# Reading the CheW interface of a nanobody, one change at a time

The target is the chemotaxis protein CheW from a bacterium.

Target sequence: MGMKDIIMFEIDEERYGFPIDFVREVVEVPKIMPVPETPDFLLGIINLRGEILAVIDTKMRLGLSKTQVDDMSKLIIVESDEHKAGFLVRKLPSVIHIDEEKIVDENFSLSPKVDAKYIAGVVEEEFLVILRPEKLLSVNVD

Starting nanobody, numbered sequentially along the chain: EVQLVESGGGVVQPGGSLRLSCVASRIDLALSVVAWYRQTPGNQRDWLATIVPNWMITYADSVKGRFTVSRDNAKNTVYLQMNSLRPEDTALYYCRDFINNYWGQGTLVTVSS

Modelled complex:
Amino acid sequence: MGMKDIIMFEIDEERYGFPIDFVREVVEVPKIMPVPETPDFLLGIINLRGEILAVIDTKMRLGLSKTQVDDMSKLIIVESDEHKAGFLVRKLPSVIHIDEEKIVDENFSLSPKVDAKYIAGVVEEEFLVILRPEKLLSVNVD
Amino acid sequence: EVQLVESGGGVVQPGGSLRLSCVASRIDLALSVVAWYRQTPGNQRDWLATIVPNWMITYADSVKGRFTVSRDNAKNTVYLQMNSLRPEDTALYYCRDFINNYWGQGTLVTVSS
């Protein structure tokens, strides 16, 4: 019997999440310094206690429309291997505890808006799409 | 005083390759946003590529697929690998630190038959 902890957030009233093993912290959004000449989903960079990190508009990174940064925004710090960045979400995300046996990793069609390459699995009774943080962090494709 | 020093420029035939280096002193390039630019006489500097800490790299359309940026943190160096060079790539090439807004002196690349 295995339990998987997922940090969950909502985009357009749909549930998405990252496996918590990839999440380092959730913080208030610091002042973002824009970086010109970068993809639209890169909102800029922040200085988090001396560390310079990219800030990614999660909605745009998933191929959806841009989100405005406001006082309800939060930043999920995600790390996989040598890549690390902040993913912008609206509202404080929450942790949910999922039975690993309920995660379906193939033959799902819950969320056609998001490219399947970004999907690690689906928990259909929770209407939750579990994302692949390593794929979302992988922007260095030629 | 922060210094950025470009090197690796030279004369090369069309279709050739060169690797440029940007070495920094008194700043850690692993903690900075570094970009490559180039400039021809009488023109503004053209942006080529940007590397953001922890791996994110973006390229101008004019060089995508031909130019590659990489970083060696142990040497505090950012590289620009230039392949399939064309005469229009002839320019003075600069690196820039966005965080502190410093520029290097430039290294000249000449592509001629």

Structures and binding effects alike are computed here, not measured, so "better" and "worse" always mean better or worse by prediction.

## CDR1 and CDR2 around Val35, Ile45 and Ile52 of CheW

Does V33I + I57N give CheW a stronger partner than the baseline, which for now is the starting nanobody? No, a weaker one is predicted. In the baseline, the binder's Val33 in CDR1 rests against Val35 and Ile45 of the target, while Ile57 in CDR2 makes only slight contact with the target's Val139. With both mutations, the model no longer settles on a trustworthy arrangement, so the new contacts can't be read. Asparagine brings polarity to a spot near a greasy residue, which may hurt, but the pair can't be separated. The baseline stays.

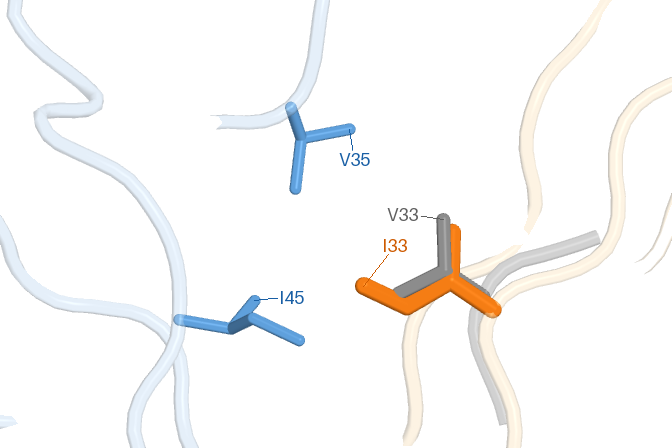
Close-up of V33I, with the old side chain in gray, the new one in orange and target residues Val35 and Ile45 in blue. Throughout, dashed lines are the polar contacts of just the one model drawn; the discussion ignores those that don't recur across predictions.

If we introduce L31Q + V52I, does binding go down? No, the model expects it to go up. In CDR1, Leu31 lightly touches the target's Ile52; Gln31 lightly touches Gly50 and Glu51 as well. In CDR2, Ile52 keeps the light contacts that Val52 has with the target's Leu42, Ile45 and Ala54. Nearby, the binder's Asn54 gains a backbone-to-backbone hydrogen bond with Lys84, and its Trp55 reaches Phe41 and Leu42. Which mutation matters more is unresolved. Both go into the new baseline.

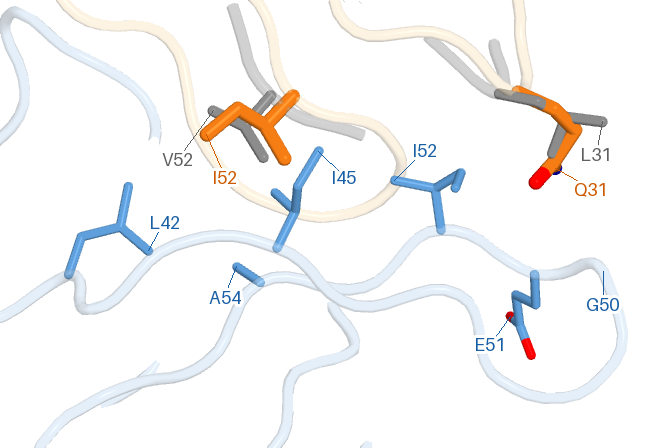
Close-up of L31Q and V52I beside target residues Leu42, Ile45, Gly50, Glu51, Ile52 and Ala54.

If V33N were adopted, would it be worth keeping for binding purposes? No, predicted binding falls a long way. Val33 sits against the target's Ile45 in the baseline, and with asparagine there the model finds no arrangement it can trust. This is a single mutation, so the loss belongs to it. The likely reason is polarity: an amide replaces a hydrophobic side chain that faces a hydrophobic residue. Valine stays in the baseline.

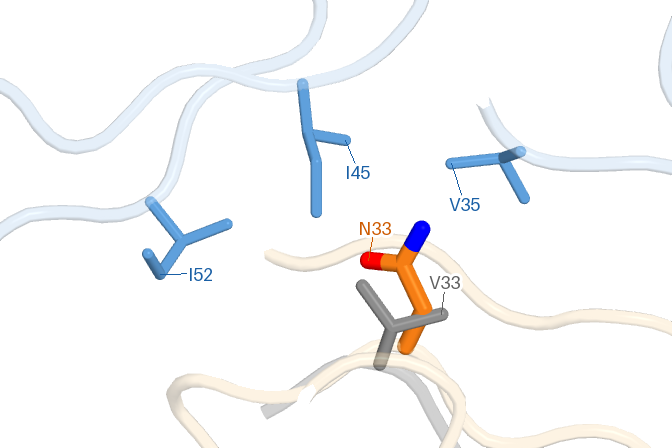
Close-up of V33N beside target residues Val35, Ile45 and Ile52.

## CDR1 and the tip of CDR2 near Glu51 and Lys84 of CheW

Is Q31L + N54P deleterious to binding of the target? No, it is predicted to be neutral. Leu31 keeps a slight contact with the target's Ile52 but loses those with Gly50 and Glu51. Pro54 gives up the backbone hydrogen bond with Lys84 and leans on His83 and Lys84 instead. The whole pose shifts: the binder's Ile52 and Met56 move onto the target's Ala54, while Trp55 leaves Phe41, Leu42 and Ala54. These gains and losses may offset each other. The baseline is unchanged.

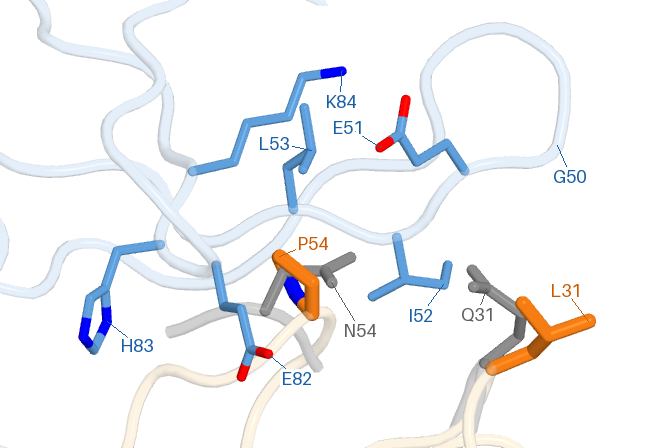
Close-up of Q31L and N54P beside target residues Gly50, Glu51, Ile52, Leu53, Glu82, His83 and Lys84.

Is a binder with Q31V + P53K a stronger partner for CheW than the baseline? No, it is predicted to be a weaker one. That may surprise, because Lys53 forms a salt bridge with the target's Glu51 and a hydrogen bond to the backbone of Ile52, where Pro53 only rests against Ile52. Meanwhile Val31 keeps just a slight contact with Ile52. The binder's Asn54 loses its backbone bond with Lys84, and Trp55 loses Phe41 and Leu42. Those losses may outweigh the new charge pairing, though the two mutations remain entangled. Neither is kept.

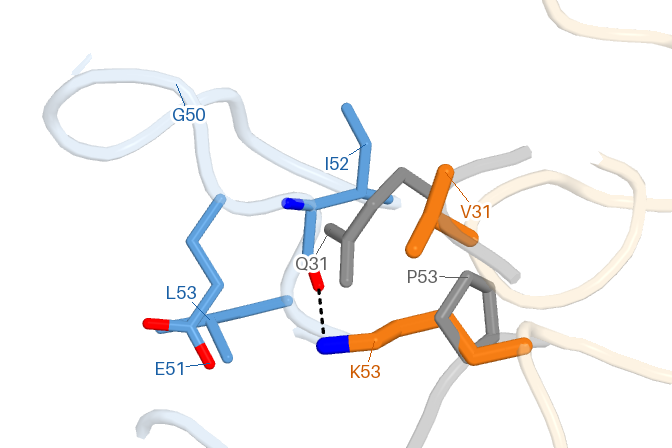
Close-up of Q31V and P53K beside target residues Gly50, Glu51, Ile52 and Leu53.

Suppose I52A + N54S goes into CDR2: does binding drop? Yes, and the predicted drop is large. In the baseline, the binder's Ile52 lightly touches Leu42, Ile45 and Ala54 of the target, and Asn54 shares its backbone hydrogen bond with Lys84. The variant yields no dependable pose. Alanine is much smaller than isoleucine, so lost hydrophobic bulk may be part of the reason, but N54S comes along and its share is unknown. The baseline keeps Ile52 and Asn54.

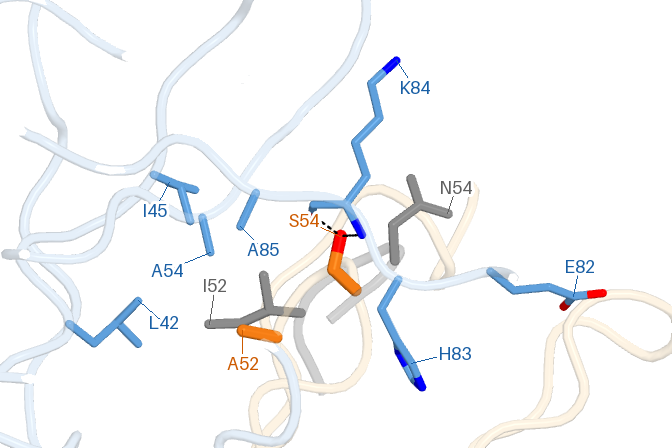
Close-up of I52A and N54S beside target residues Leu42, Ile45, Ala54, Glu82, His83, Lys84 and Ala85.

Would Q31I be worth keeping for the sake of binding? No, predicted binding declines with it. Gln31 makes light contact with the target's Gly50, Glu51 and Ile52; Ile31 retains Gly50 and Ile52 but not Glu51. Only one residue changes, so the decline is its own. A polar side chain may simply suit the neighborhood of a charged glutamate better than a greasy one. Glutamine remains in the baseline.

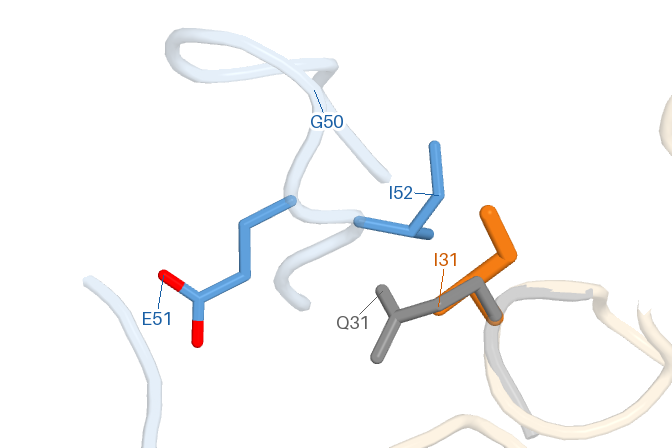
Close-up of Q31I beside target residues Gly50, Glu51 and Ile52.

## CDR3 and its CDR2 neighbors

Is N54T + F98V harmful to binding of the target? No, the prediction is neutral. Thr54 replaces the backbone-to-backbone bond with a side-chain hydrogen bond to the backbone of Lys84, and also rests against that lysine. In CDR3, Phe98 touches Met33, Val35 and Pro36 of the target, whereas Val98 keeps only Pro36. The binder's Ile99 picks up Met33 and its Met56 picks up Ala54, while Trp55 loses Phe41, Leu42 and Ala54. The mixed changes are consistent with little net effect. The baseline stands.

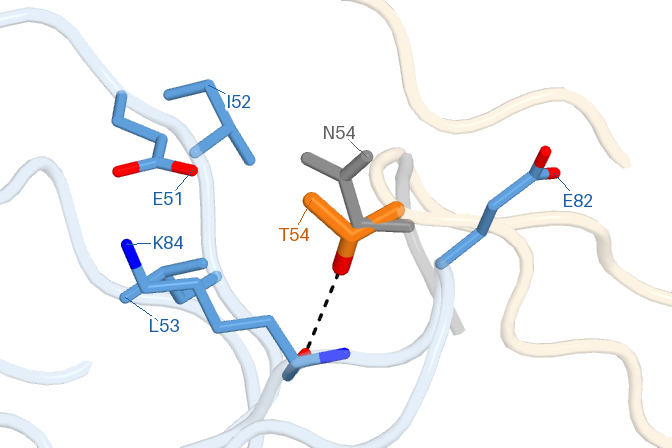
Close-up of N54T beside target residues Glu51, Ile52, Leu53, Glu82 and Lys84.

Could Y59A + F98L make a stronger partner than the baseline? No, an equivalent one, according to the model. Tyr59, in CDR2, has no steady contact with the target, and neither does Ala59. Leu98 touches Val35 and Pro36 only lightly and loses Met33, so the smaller side chain covers less of CheW without a predicted penalty. An opposing effect from Y59A can't be excluded. Neither mutation is carried forward.

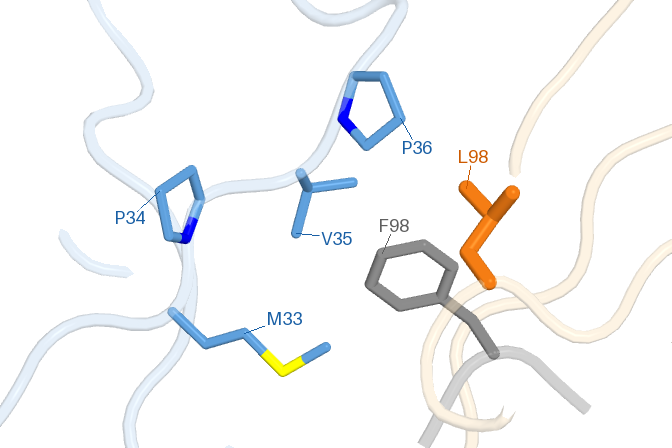
Close-up of F98L beside target residues Met33, Pro34, Val35 and Pro36.

If Q31V is introduced by itself, does binding go down? Yes, it is predicted to drop. Val31 loses the light contacts with Gly50 and Glu51 and keeps only a slight one with Ile52. As with isoleucine, a nonpolar side chain replaces a polar one near Glu51, which may be the cause. This result also means that Q31V could account for the decline seen when it was paired with P53K. Glutamine stays.

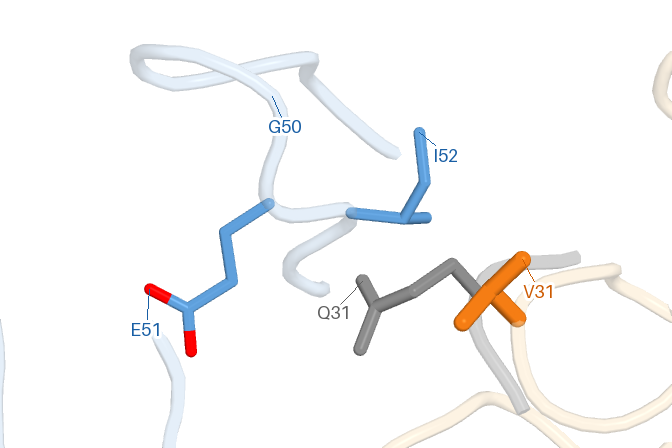
Close-up of Q31V beside target residues Gly50, Glu51 and Ile52.

Would I52E + Y59L be worth adopting for binding? No, the model predicts a severe decline. The binder's Ile52 lies near the target's Leu42, Ile45 and Ala54, all nonpolar, and the variant gives no pose firm enough to read. A negative charge placed among hydrophobic residues is a plausible reason. Tyr59 has no steady target contact to lose, but the pair was not split, so Y59L isn't cleared. The baseline is untouched.

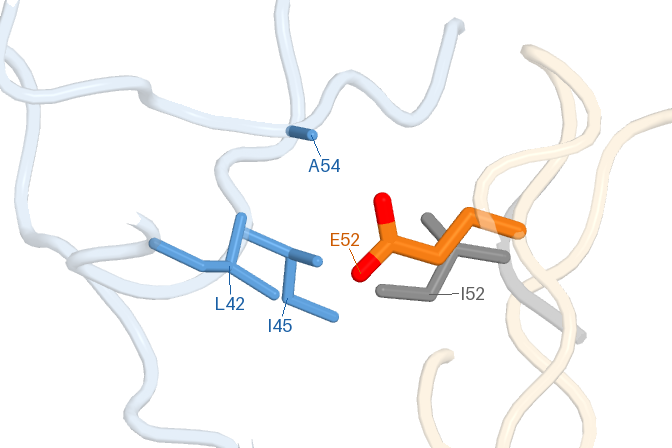
Close-up of I52E beside target residues Leu42, Ile45 and Ala54.

## CDR2 and CDR3 along Pro36, Pro39 and Val139 of CheW

Is T58F deleterious to binding? No, it is predicted to be advantageous. Thr58, in CDR2, touches only Pro39 of the target; Phe58 covers Thr38, Pro39 and Leu42. The binder's Met56 shifts at the same time, trading Pro39 for Ser138. A large aromatic side chain can bury more hydrophobic surface than a small threonine, which probably explains the gain. Phe58 joins the baseline.

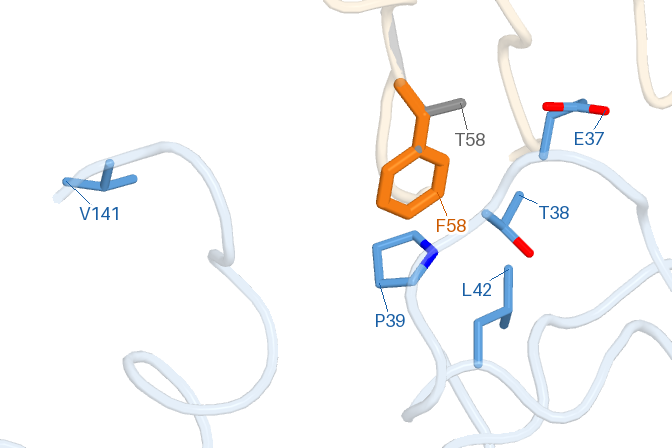
Close-up of T58F beside target residues Glu37, Thr38, Pro39, Leu42 and Val141.

Does M56L + F98E offer CheW a stronger partner than this new baseline? Yes, a stronger one is predicted. Leu56 stays on Val139 and swaps Ser138 for His83. Glu98 keeps Pro36 but loses Val35. The binder's Ile52 now sits firmly on Leu42, Ile45 and Ala54, while Asn54 loses its backbone bond with Lys84 and Trp55 loses Phe41 and Leu42. The contacts don't show why a glutamate would help, nor which mutation drives the result. Both are kept.

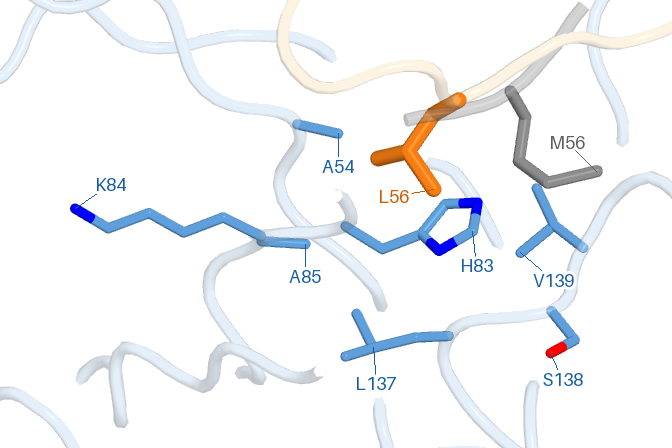
Close-up of M56L beside target residues Ala54, His83, Lys84, Ala85, Leu137, Ser138 and Val139.

## CDR1 beside the target and the tip of CDR2

When S32T is made in CDR1, does binding hold up? No, it is predicted to drop. Neither Ser32 nor Thr32 has a steady contact with CheW, so the contacts don't explain the result. The extra methyl group might disturb the loop, but nothing here shows that. Serine stays in the baseline.

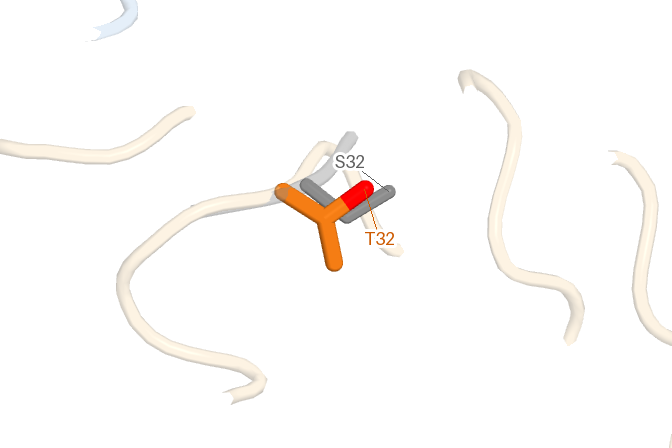
Close-up of S32T, with no target residue close enough to be drawn.

If V34I + P53V were adopted, would binding benefit? Yes, it improves in the model. Residue 34, in CDR1, has no steady target contact before or after, and Val53 rests against the target's Ile52 just as Pro53 does. The differences lie elsewhere: Gln31 settles on Glu51, Trp55 on His83, and the binder's Ile52 trades Leu42, Ile45 and Ala54 for Val35. The contacts do not say which mutation deserves the credit. Both enter the baseline.

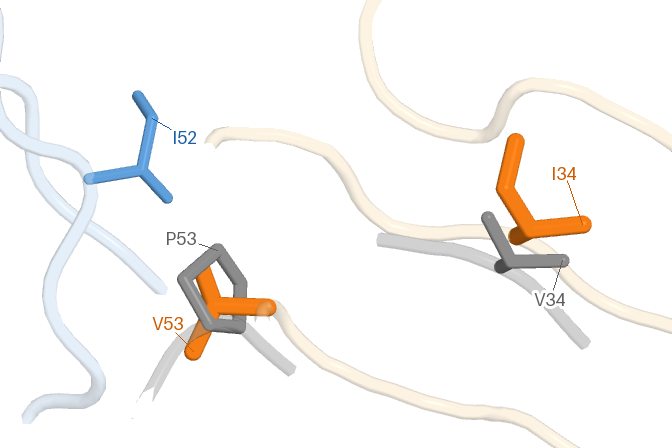
Close-up of V34I and P53V beside target residue Ile52.

## Residue 58 beside Thr38 and Pro39 of CheW

Is F58G deleterious to binding of the target? Yes, strongly so by prediction. Phe58 covers Thr38, Pro39, Leu42 and Val139; Gly58 offers only a backbone-to-backbone hydrogen bond with Thr38. Other binder residues gain contacts, with Trp47 reaching Pro36, Ile52 reaching Leu42 and Trp55 reaching Val139, yet these don't make up the difference. Losing the whole aromatic side chain is the likely cause. Phenylalanine stays.

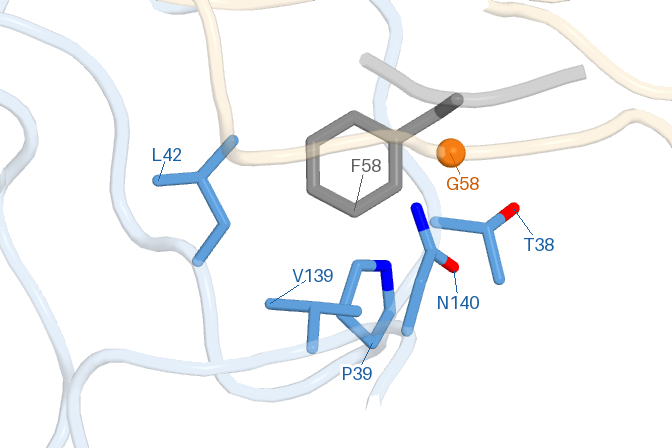
Close-up of F58G beside target residues Thr38, Pro39, Leu42, Val139 and Asn140.

And does F58Y give the target a stronger partner than the baseline? No, an equivalent one is predicted. Tyr58 keeps Thr38, Pro39 and Leu42, adds Glu37 and a side-chain hydrogen bond to the backbone of Pro36, and loses Val139. Elsewhere, the binder's Ile52 moves from Val35 to Ile45, Leu56 gains Leu42, and Gln31 lets go of Glu51. Tyrosine keeps the aromatic ring, which may be why it matches phenylalanine. The baseline keeps Phe58.

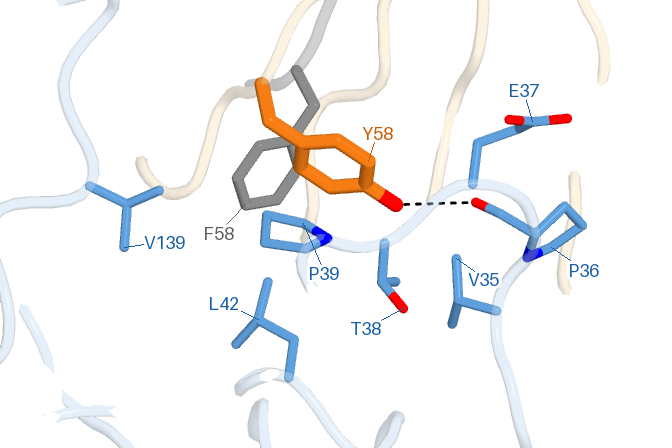
Close-up of F58Y beside target residues Val35, Pro36, Glu37, Thr38, Pro39, Leu42 and Val139.

The best design overall is therefore the one that carries L31Q, V34I, V52I, P53V, M56L, T58F and F98E, and it is predicted to bind far better than the starting nanobody.

Final design: EVQLVESGGGVVQPGGSLRLSCVASRIDLAQSVIAWYRQTPGNQRDWLATIIVNWLIFYADSVKGRFTVSRDNAKNTVYLQMNSLRPEDTALYYCRDEINNYWGQGTLVTVSS

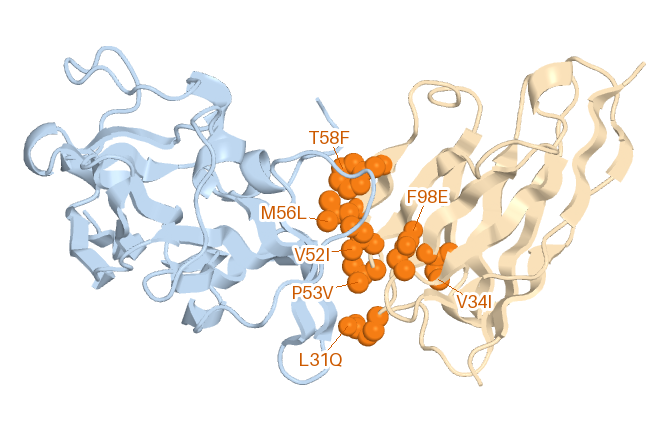
The whole final complex, with the target in pale blue, the binder in pale orange and the side chains that differ from the start as orange spheres.

## What CheW wants from a binder

The predictions favor a mostly hydrophobic CDR2 against CheW's Val35, Pro39, Leu42 and Val139. The clearest position is 58, which calls for a large aromatic side chain: phenylalanine beats threonine, tyrosine matches it, and glycine fails badly. Position 52 appears to need a hydrophobic residue with some bulk, since alanine and glutamate both accompany severe losses, though each came with a second mutation. Position 56 accepts methionine or leucine, with leucine's own contribution unproven.

In CDR1, position 33 favors valine near Ile45, and asparagine should be avoided. Position 31 favors glutamine near Glu51 over isoleucine or valine; leucine is less clear, having been neutral alongside N54P. Serine is the safer choice at 32, for reasons the contacts don't reveal.

Other positions look more forgiving. Position 98 takes valine, leucine or glutamate without a predicted loss, always in paired variants, so an aromatic residue doesn't seem essential there. Position 54 tolerates proline or threonine in pairs. At 53, valine appears in an improved pair, while lysine's salt bridge did not rescue a variant that also carried Q31V. A new polar contact, then, is no guarantee of better binding.

Trp47, Trp55 and Ile99 also touch CheW in the final model, but they were never varied, so how much they matter remains open.